The target is a phage head-tail joining protein domain-containing protein from Planctomycetota, possibly a single domain of it.

Target sequence: MADLLEQAASWLGRMRNAHLARAVTYQRGGQSVDLSATLGSTDYQVADESGLTVQAVATDFLIAADRLVLDGIRTLPRPGDRIRLADGERVKVYEVLDLAGGGHFRPSDPYGQTLRIHTKQVDEES

Starting nanobody (the binder), numbered sequentially along the chain: QVQLQESGGGLVQPGGSLRLSCAASGLTLSDYYASWYRQAPGKERELVATTYGPDYAPQYADSVKGRFTISRDNAKNTVSLQMNSLKPEDTAVYYCNLLKMKGSPDDEYWGQGTQVTVSS

Structure prediction before any mutation:
Amino acid sequence: MADLLEQAASWLGRMRNAHLARAVTYQRGGQSVDLSATLGSTDYQVADESGLTVQAVATDFLIAADRLVLDGIRTLPRPGDRIRLADGERVKVYEVLDLAGGGHFRPSDPYGQTLRIHTKQVDEES
Amino acid sequence: QVQLQESGGGLVQPGGSLRLSCAASGLTLSDYYASWYRQAPGKERELVATTYGPDYAPQYADSVKGRFTISRDNAKNTVSLQMNSLKPEDTAVYYCNLLKMKGSPDDEYWGQGTQVTVSS
């Protein structure tokens, strides 16, 4: 049986999903899975072509780690994976990427039950 | 030059135990998420266990929860998998995987694998 702190982390994730979650399709190569995700953002800094530091913003997707299953195989996010989000009649396409050396995902809770995945929009389709 | 060396595999009877070890050189283990994967003959490689670091509880595949324990020793640059109550279904090649917490996509490393065979 999971301990009380682990149960609380699971309950908080379920509450977030019940009220704020969006349906997305997570893709890697020819494989995909439909997930429930909450959107967030992460500010990060990059050097421009002249070496000056500028601010950029990533779009984050928060997902249950145990739902990231591709072709029956539970896995972790990889740079280059894609997430598709329906937005009205259009579909926004995001790509998982490293935030200028800051990583491409991290656990969102101490038990690793929720993963925060860093992305940037790379396309929009209809 | 980065190298991952798995060890500790072998032949064991059902109900037995093995401890796998992954020794890393050429990198600092505390910069990496560490996982064990396994691949049975004719099957796809599957994630078995992950340790995100000392501030996080490890995660396990449902089929091994309560039987397997992943651990890391950052001072010795070693990741281990204690496998108890082994079953024939655990027969596979086990691979150590390190994925850098921060950095480029090219900062993922795999070991060569160590065979675990569980049979009577």
């Amino acid at each position: 049986m999971a301990d009380l702190l682990e149960q609380a982390a699971s309950w908080l994730g379920r509450m977030r999903n019940a009220h704020l979650a969006r349906a997305v399709t997570y893709q890697r190569g020819g494989q995909s899975v439909d997930l429930s995700a909450t959107l967030g953002s992460t500010d990060y800094q990059v050097a421009d072509e002249s070496g000056l530091t500028v601010q950029a913003v990533a779009t984050d997707f928060l997902i249950a780690a145990d739902r990231l299953v591709l072709d029956g195989i539970r896995t972790l996010p990889r740079p280059g994976d894609r997430i598709r989000l329906a937005d009205g009649e259009r579909v926004k396409v995001y790509e998982v990427l490293d935030l200028a050396g800051g990583g491409h995902f991290r656990p969102s809770d101490p038990y690793g039950q929720t993963l925060r995945i860093h992305t940037k929009q790379v396309d929009e389709e209809s | 030059q980065v190298q991952l060396q798995e060890s500790g595999g072998g032949l064991v009877q059902p109900g037995g135990s093995l401890r796998l070890s992954c020794a890393a050189s050429g990198l600092t283990l505390s910069d990496y998420y560490a996982s064990w994967y396994r691949q049975a003959p004719g099957k796809e490689r599957e994630l078995v266990a992950t340790t995100y670091g000392p501030d996080y509880a490890p995660q396990y595949a449902d089929s091994v929860k309560g039987r397997f324990t992943i651990s890391r020793d950052n001072a010795k640059n070693t990741v281990s998998l204690q496998m108890n109550s082994l079953k024939p279904e655990d027969t596979a090649v086990y691979y150590c995987n390190l994925l850098k917490m921060k950095g480029s996509p090219d900062d993922e490393y795999w070991g060569q694998g160590t065979q675990v065979t569980v049979s009577s």

All structures and effects on binding here are a model's predictions, plausible but not measured.

Round 1 changes binder Gly103 to Tyr in CDR3, where the glycine only grazes target Asp98 and Gly101. The variant's predicted binding is about level with the start, which remains the template. The tyrosine rests against Asp98, apparently tolerated without adding much.

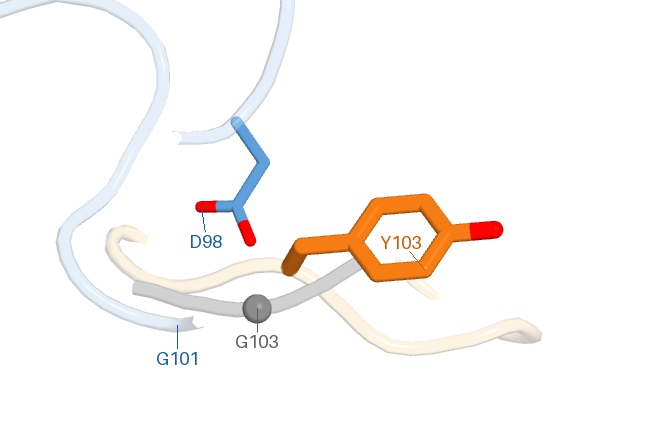
Gly103 to Tyr near target Asp98 and Gly101, with the old side chain gray, the new one orange and target residues blue. Here and below, any dashes link polar atoms that lie close in one sampled model; only those that persist from model to model count as bonds in the text.

Round 2 pairs Tyr33 to Lys in CDR1 with Ala57 to Pro in CDR2. Tyr33 lies against target Phe105 and hydrogen-bonds to its backbone, while Ala57 touches target Tyr111 and shares a backbone hydrogen bond with Pro110. The prediction is a large regression from the template, and the model cannot place the variant reliably. Lysine puts a charge beside a hydrophobic ring and proline restricts the backbone, so either could be responsible.

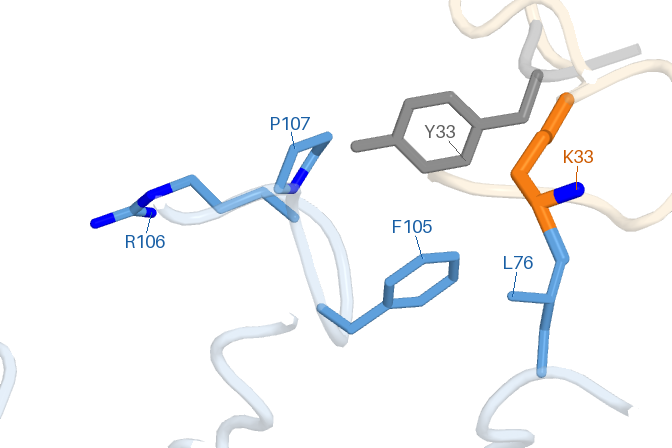
Tyr33 to Lys, with target Leu76, Phe105, Arg106 and Pro107.

Round 3 tries Tyr33 to Met alone, again replacing the ring and hydroxyl that meet target Phe105. My read is a loss in predicted affinity. No dependable binding pose emerges. Methionine is hydrophobic but neither aromatic nor a side-chain hydrogen-bond donor, which suggests this site needs more than a greasy surface.

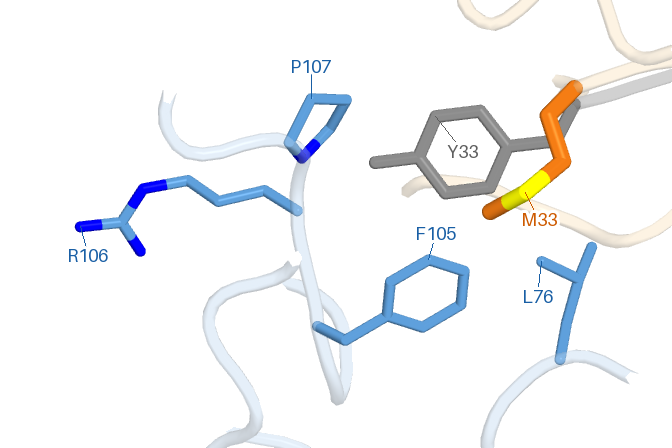
Tyr33 to Met, with target Leu76, Phe105, Arg106 and Pro107.

Round 4 changes Ala57 to Gly, removing the methyl group of a residue that contacts target Pro110 and Tyr111. In the model, the variant binds neither better nor worse than the template, which stays. The backbone hydrogen bond to Pro110 survives and the Tyr111 contact disappears, so that small contact seems to contribute little.

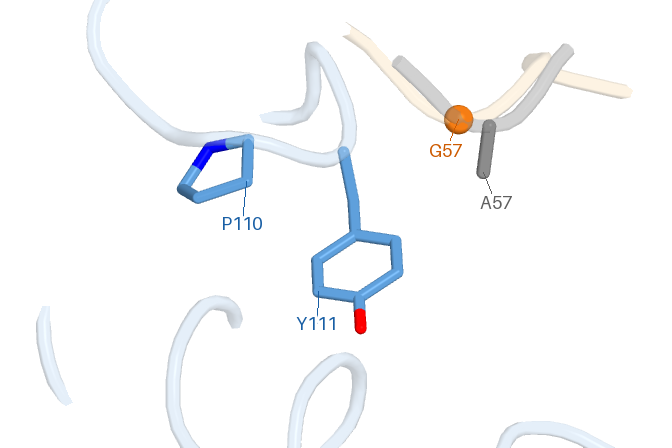
Ala57 to Gly, with target Pro110 and Tyr111.

Round 5 changes Tyr56 to Arg in CDR2, where the tyrosine covers target Pro107, Asp109 and Pro110. The computed result is a steep step back from the template, with no trustworthy pose. Arginine might in principle pair with Asp109, but aromatic rings stack well on prolines, and losing that fit probably matters more.

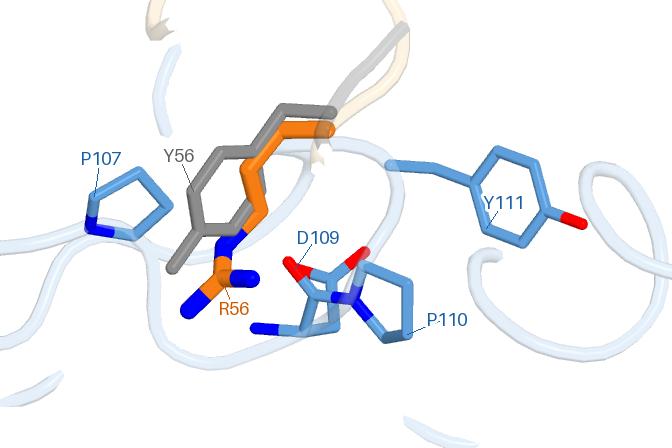
Tyr56 to Arg, with target Pro107, Asp109, Pro110 and Tyr111.

Round 6 combines Tyr52 to Gly in CDR2 with Ser104 to Val in CDR3. Tyr52 sits among target Leu76, Phe105, Pro107 and Leu115, whereas Ser104 has no lasting target contact. I read the prediction as a large loss in affinity. The model finds no convincing placement. Emptying that hydrophobic patch is the likelier cause, though the two substitutions are not separated.

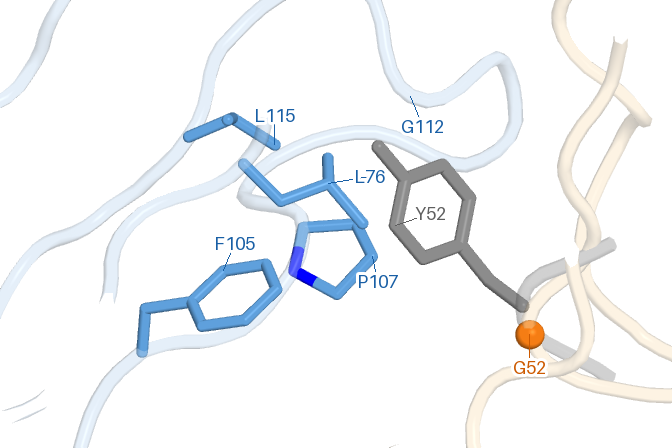
Tyr52 to Gly, overlaid on the template's pose, with target Leu76, Phe105, Pro107, Gly112 and Leu115.

Round 7 changes Asp106 to Ser and Asp107 to Asn, both in CDR3. Neither aspartate touches the target consistently. The variant is predicted to be a better binder and becomes the template. Ser106 brushes target Pro79 and His104, while Asn107 still makes no regular contact. Shedding two negative charges may ease the loop's approach near target Asp98, but the contacts explain little, and the credit belongs to the pair.

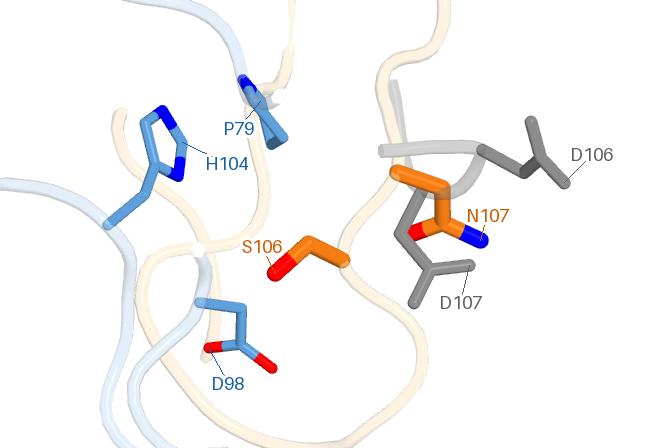
Asp106 to Ser and Asp107 to Asn, with the earlier binder overlaid on the variant's pose, near target Pro79, Asp98 and His104.

Round 8 joins Tyr56 to Met with Glu108 to Tyr. Tyr56 lies over target Pro107, Asp109 and Pro110, and Glu108 in CDR3 leans on target Arg78 and forms a salt bridge with it. The modelled outcome is a large regression from the template, leaving the pose uncertain. The variant gives up both a ring and a charge pair. This agrees with round 5 on the likely value of Tyr56, but either loss could contribute.

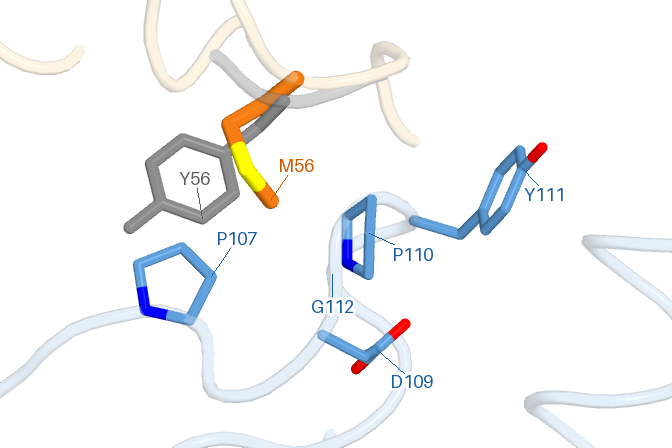
Tyr56 to Met, with target Pro107, Asp109, Pro110, Tyr111 and Gly112.

Round 9 makes Tyr52 to Asp and Gly103 to Trp. In this template, Tyr52 contacts target Phe105, Pro107 and Leu115, and Gly103 shares a backbone hydrogen bond with target Gly101. My read is a sharp drop in expected affinity. No reliable pose is found. A carboxylate in a hydrophobic patch is probably costly, although the bulky tryptophan may also disturb CDR3.

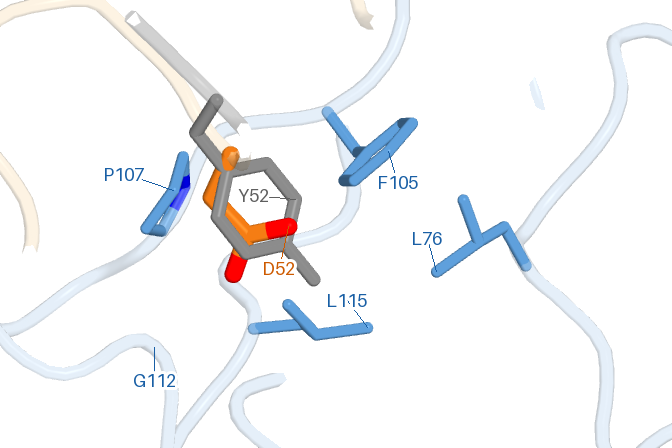
Tyr52 to Asp, overlaid on the template's pose, with target Leu76, Phe105, Pro107, Gly112 and Leu115.

Round 10 changes Thr50 to Ile in CDR2, where the threonine just reaches target Leu76. The variant looks like a better binder in the prediction and takes over as the template. Ile50 touches target Arg74 and Leu76 only lightly, but other contacts shift. Binder Tyr52 now meets target Gly112, binder Gln59 hydrogen-bonds to that glycine's backbone, and binder Lys102 reaches target Gly103. Binder Leu99 and Glu108 no longer press against target Arg78. Replacing a hydroxyl with hydrocarbon beside Leu76 may help the interface settle.

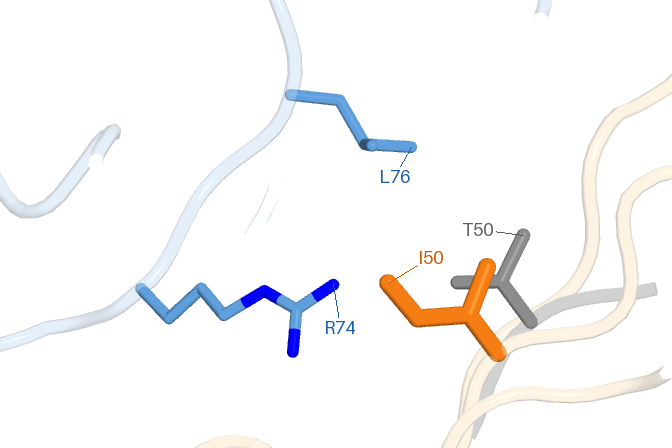
Thr50 to Ile, with target Arg74 and Leu76.

Round 11 tests Tyr52 to Met, replacing a ring that now touches target Leu76, Phe105, Pro107, Gly112 and Leu115. The predicted result is a regression from the template. Methionine keeps only Pro107 and Leu115, though binder Tyr33 picks up Leu76. A slender, flexible chain apparently cannot fill this site as the broad ring does, consistent with rounds 6 and 9.

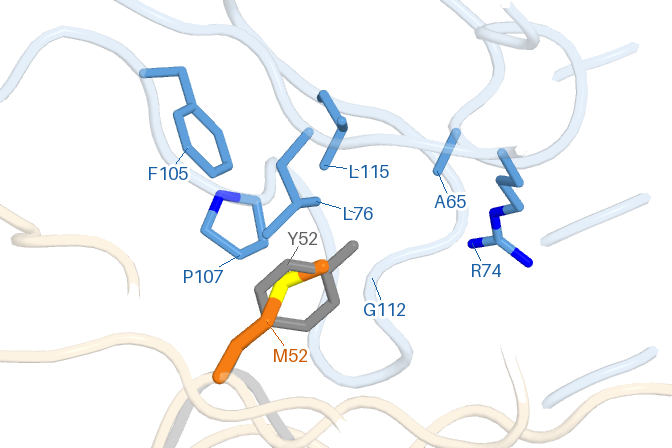
Tyr52 to Met, with target Ala65, Arg74, Leu76, Phe105, Pro107, Gly112 and Leu115.

Round 12 changes binder Gly103 to Arg. The glycine's backbone currently hydrogen-bonds to target Asp98. I read this one as a loss in computed affinity. Arg103 forms no salt bridge with Asp98, and its backbone bonds to target Gly101 instead. Binder Lys102 loses target Gly102 and Gly103, while binder Glu44, Ile50 and Leu99 gain packing against target Ile73, Leu76 and His104, respectively. Since tyrosine was neutral in an earlier template, size alone is an unlikely explanation. Arginine may specifically unsettle the loop next to Lys102.

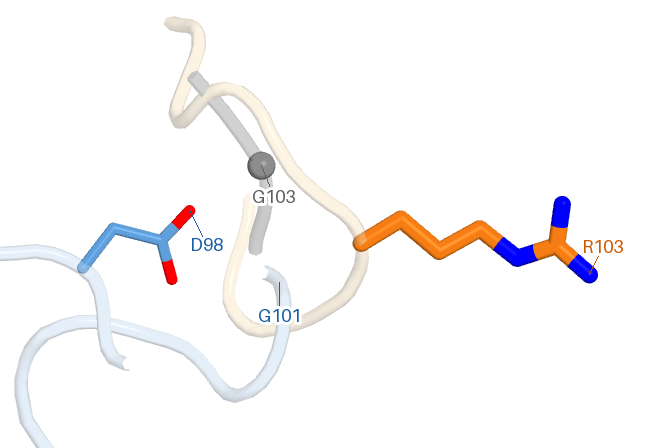
Gly103 to Arg, with target Asp98 and Gly101.

Round 13 changes Ala57 to Tyr. The alanine still touches target Tyr111 and holds its backbone hydrogen bond with Pro110. The variant is predicted to bind better and becomes the new template. Tyr57 preserves the bond and lies against both Pro110 and Tyr111. Together with round 4, this suggests that a methyl group is too small to matter here, while a ring covers enough of the target loop to help.

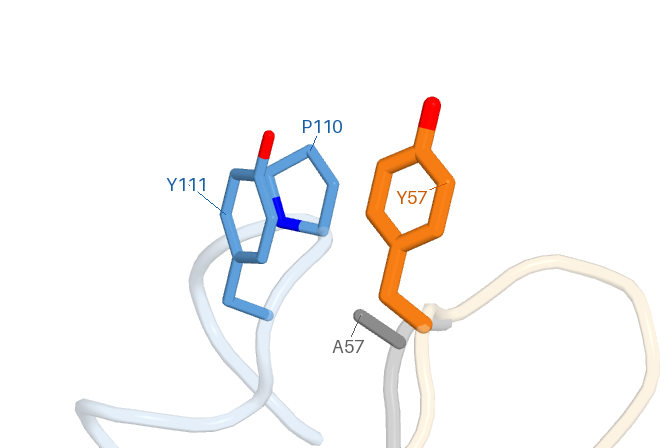
Ala57 to Tyr, with target Pro110 and Tyr111.

Round 14 changes Glu108 to Asp, shortening the side chain that pairs with target Arg78. The model shows essentially no change from the template, so glutamate stays. Aspartate makes the same salt bridge, presumably because the flexible arginine accommodates either length.

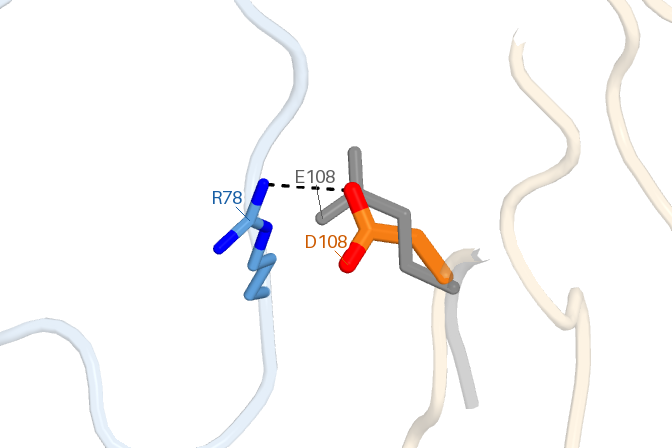
Glu108 to Asp, with target Arg78.

Round 15 changes Leu99 to Tyr in CDR3. In the current template, the leucine rests on target Leu76 and Arg78. My read is a loss in predicted affinity. Tyr99 keeps those contacts, adds target His104 and Phe105, and hydrogen-bonds to the backbone of Pro77. However, binder Tyr33 and Gln59 lose their hydrogen bonds to the backbones of target Phe105 and Gly112, and binder Tyr52 loses Leu76. The larger ring seems to win its own contacts by displacing more useful ones.

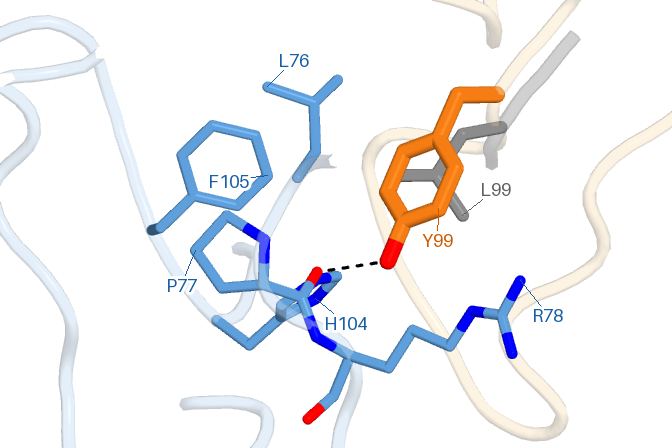
Leu99 to Tyr, with target Leu76, Pro77, Arg78, His104 and Phe105.

The best design overall is the round 13 template, carrying Thr50 to Ile, Ala57 to Tyr, Asp106 to Ser and Asp107 to Asn. It is predicted to bind far better than the start, with moderate confidence in the modelled interface.

Final nanobody: QVQLQESGGGLVQPGGSLRLSCAASGLTLSDYYASWYRQAPGKERELVAITYGPDYYPQYADSVKGRFTISRDNAKNTVSLQMNSLKPEDTAVYYCNLLKMKGSPSNEYWGQGTQVTVSS

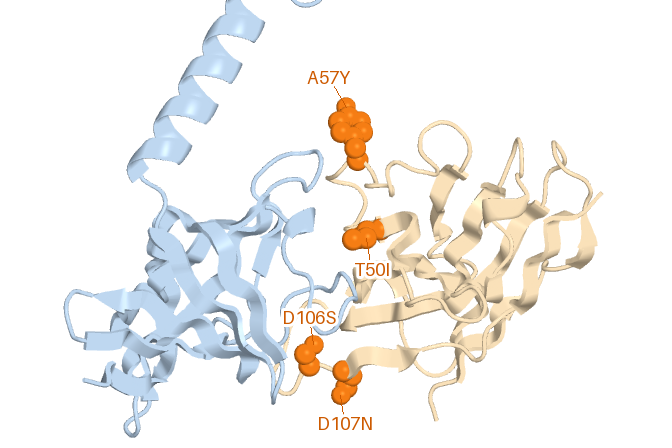
The whole final complex, with the target pale blue, the binder pale orange and side chains that differ from the start as orange spheres.

The predictions favor a binder that covers this target's hydrophobic and proline-rich surface with aromatic rings. Tyr33 meets target Phe105 and its backbone, Tyr52 fills the patch around Leu76, Phe105, Pro107 and Leu115, and Tyr56 covers Pro107 and Pro110. Tyr57 extends that coverage to Tyr111 while keeping its backbone bond to Pro110. Binder Tyr37, Leu47 and Gln59 also engage target Arg74, though no round tests them.

Around these rings, the model prefers hydrophobic isoleucine at binder position 50, leucine over tyrosine at 99, and the neutral serine and asparagine pair at 106 and 107. Either acidic residue at 108 suits target Arg78, and glycine suffices at binder position 103. The predictions argue against replacing the tyrosines at 33, 52 or 56 with small, charged or flexible side chains, against arginine at 103, and against added bulk that costs neighboring residues their hydrogen bonds.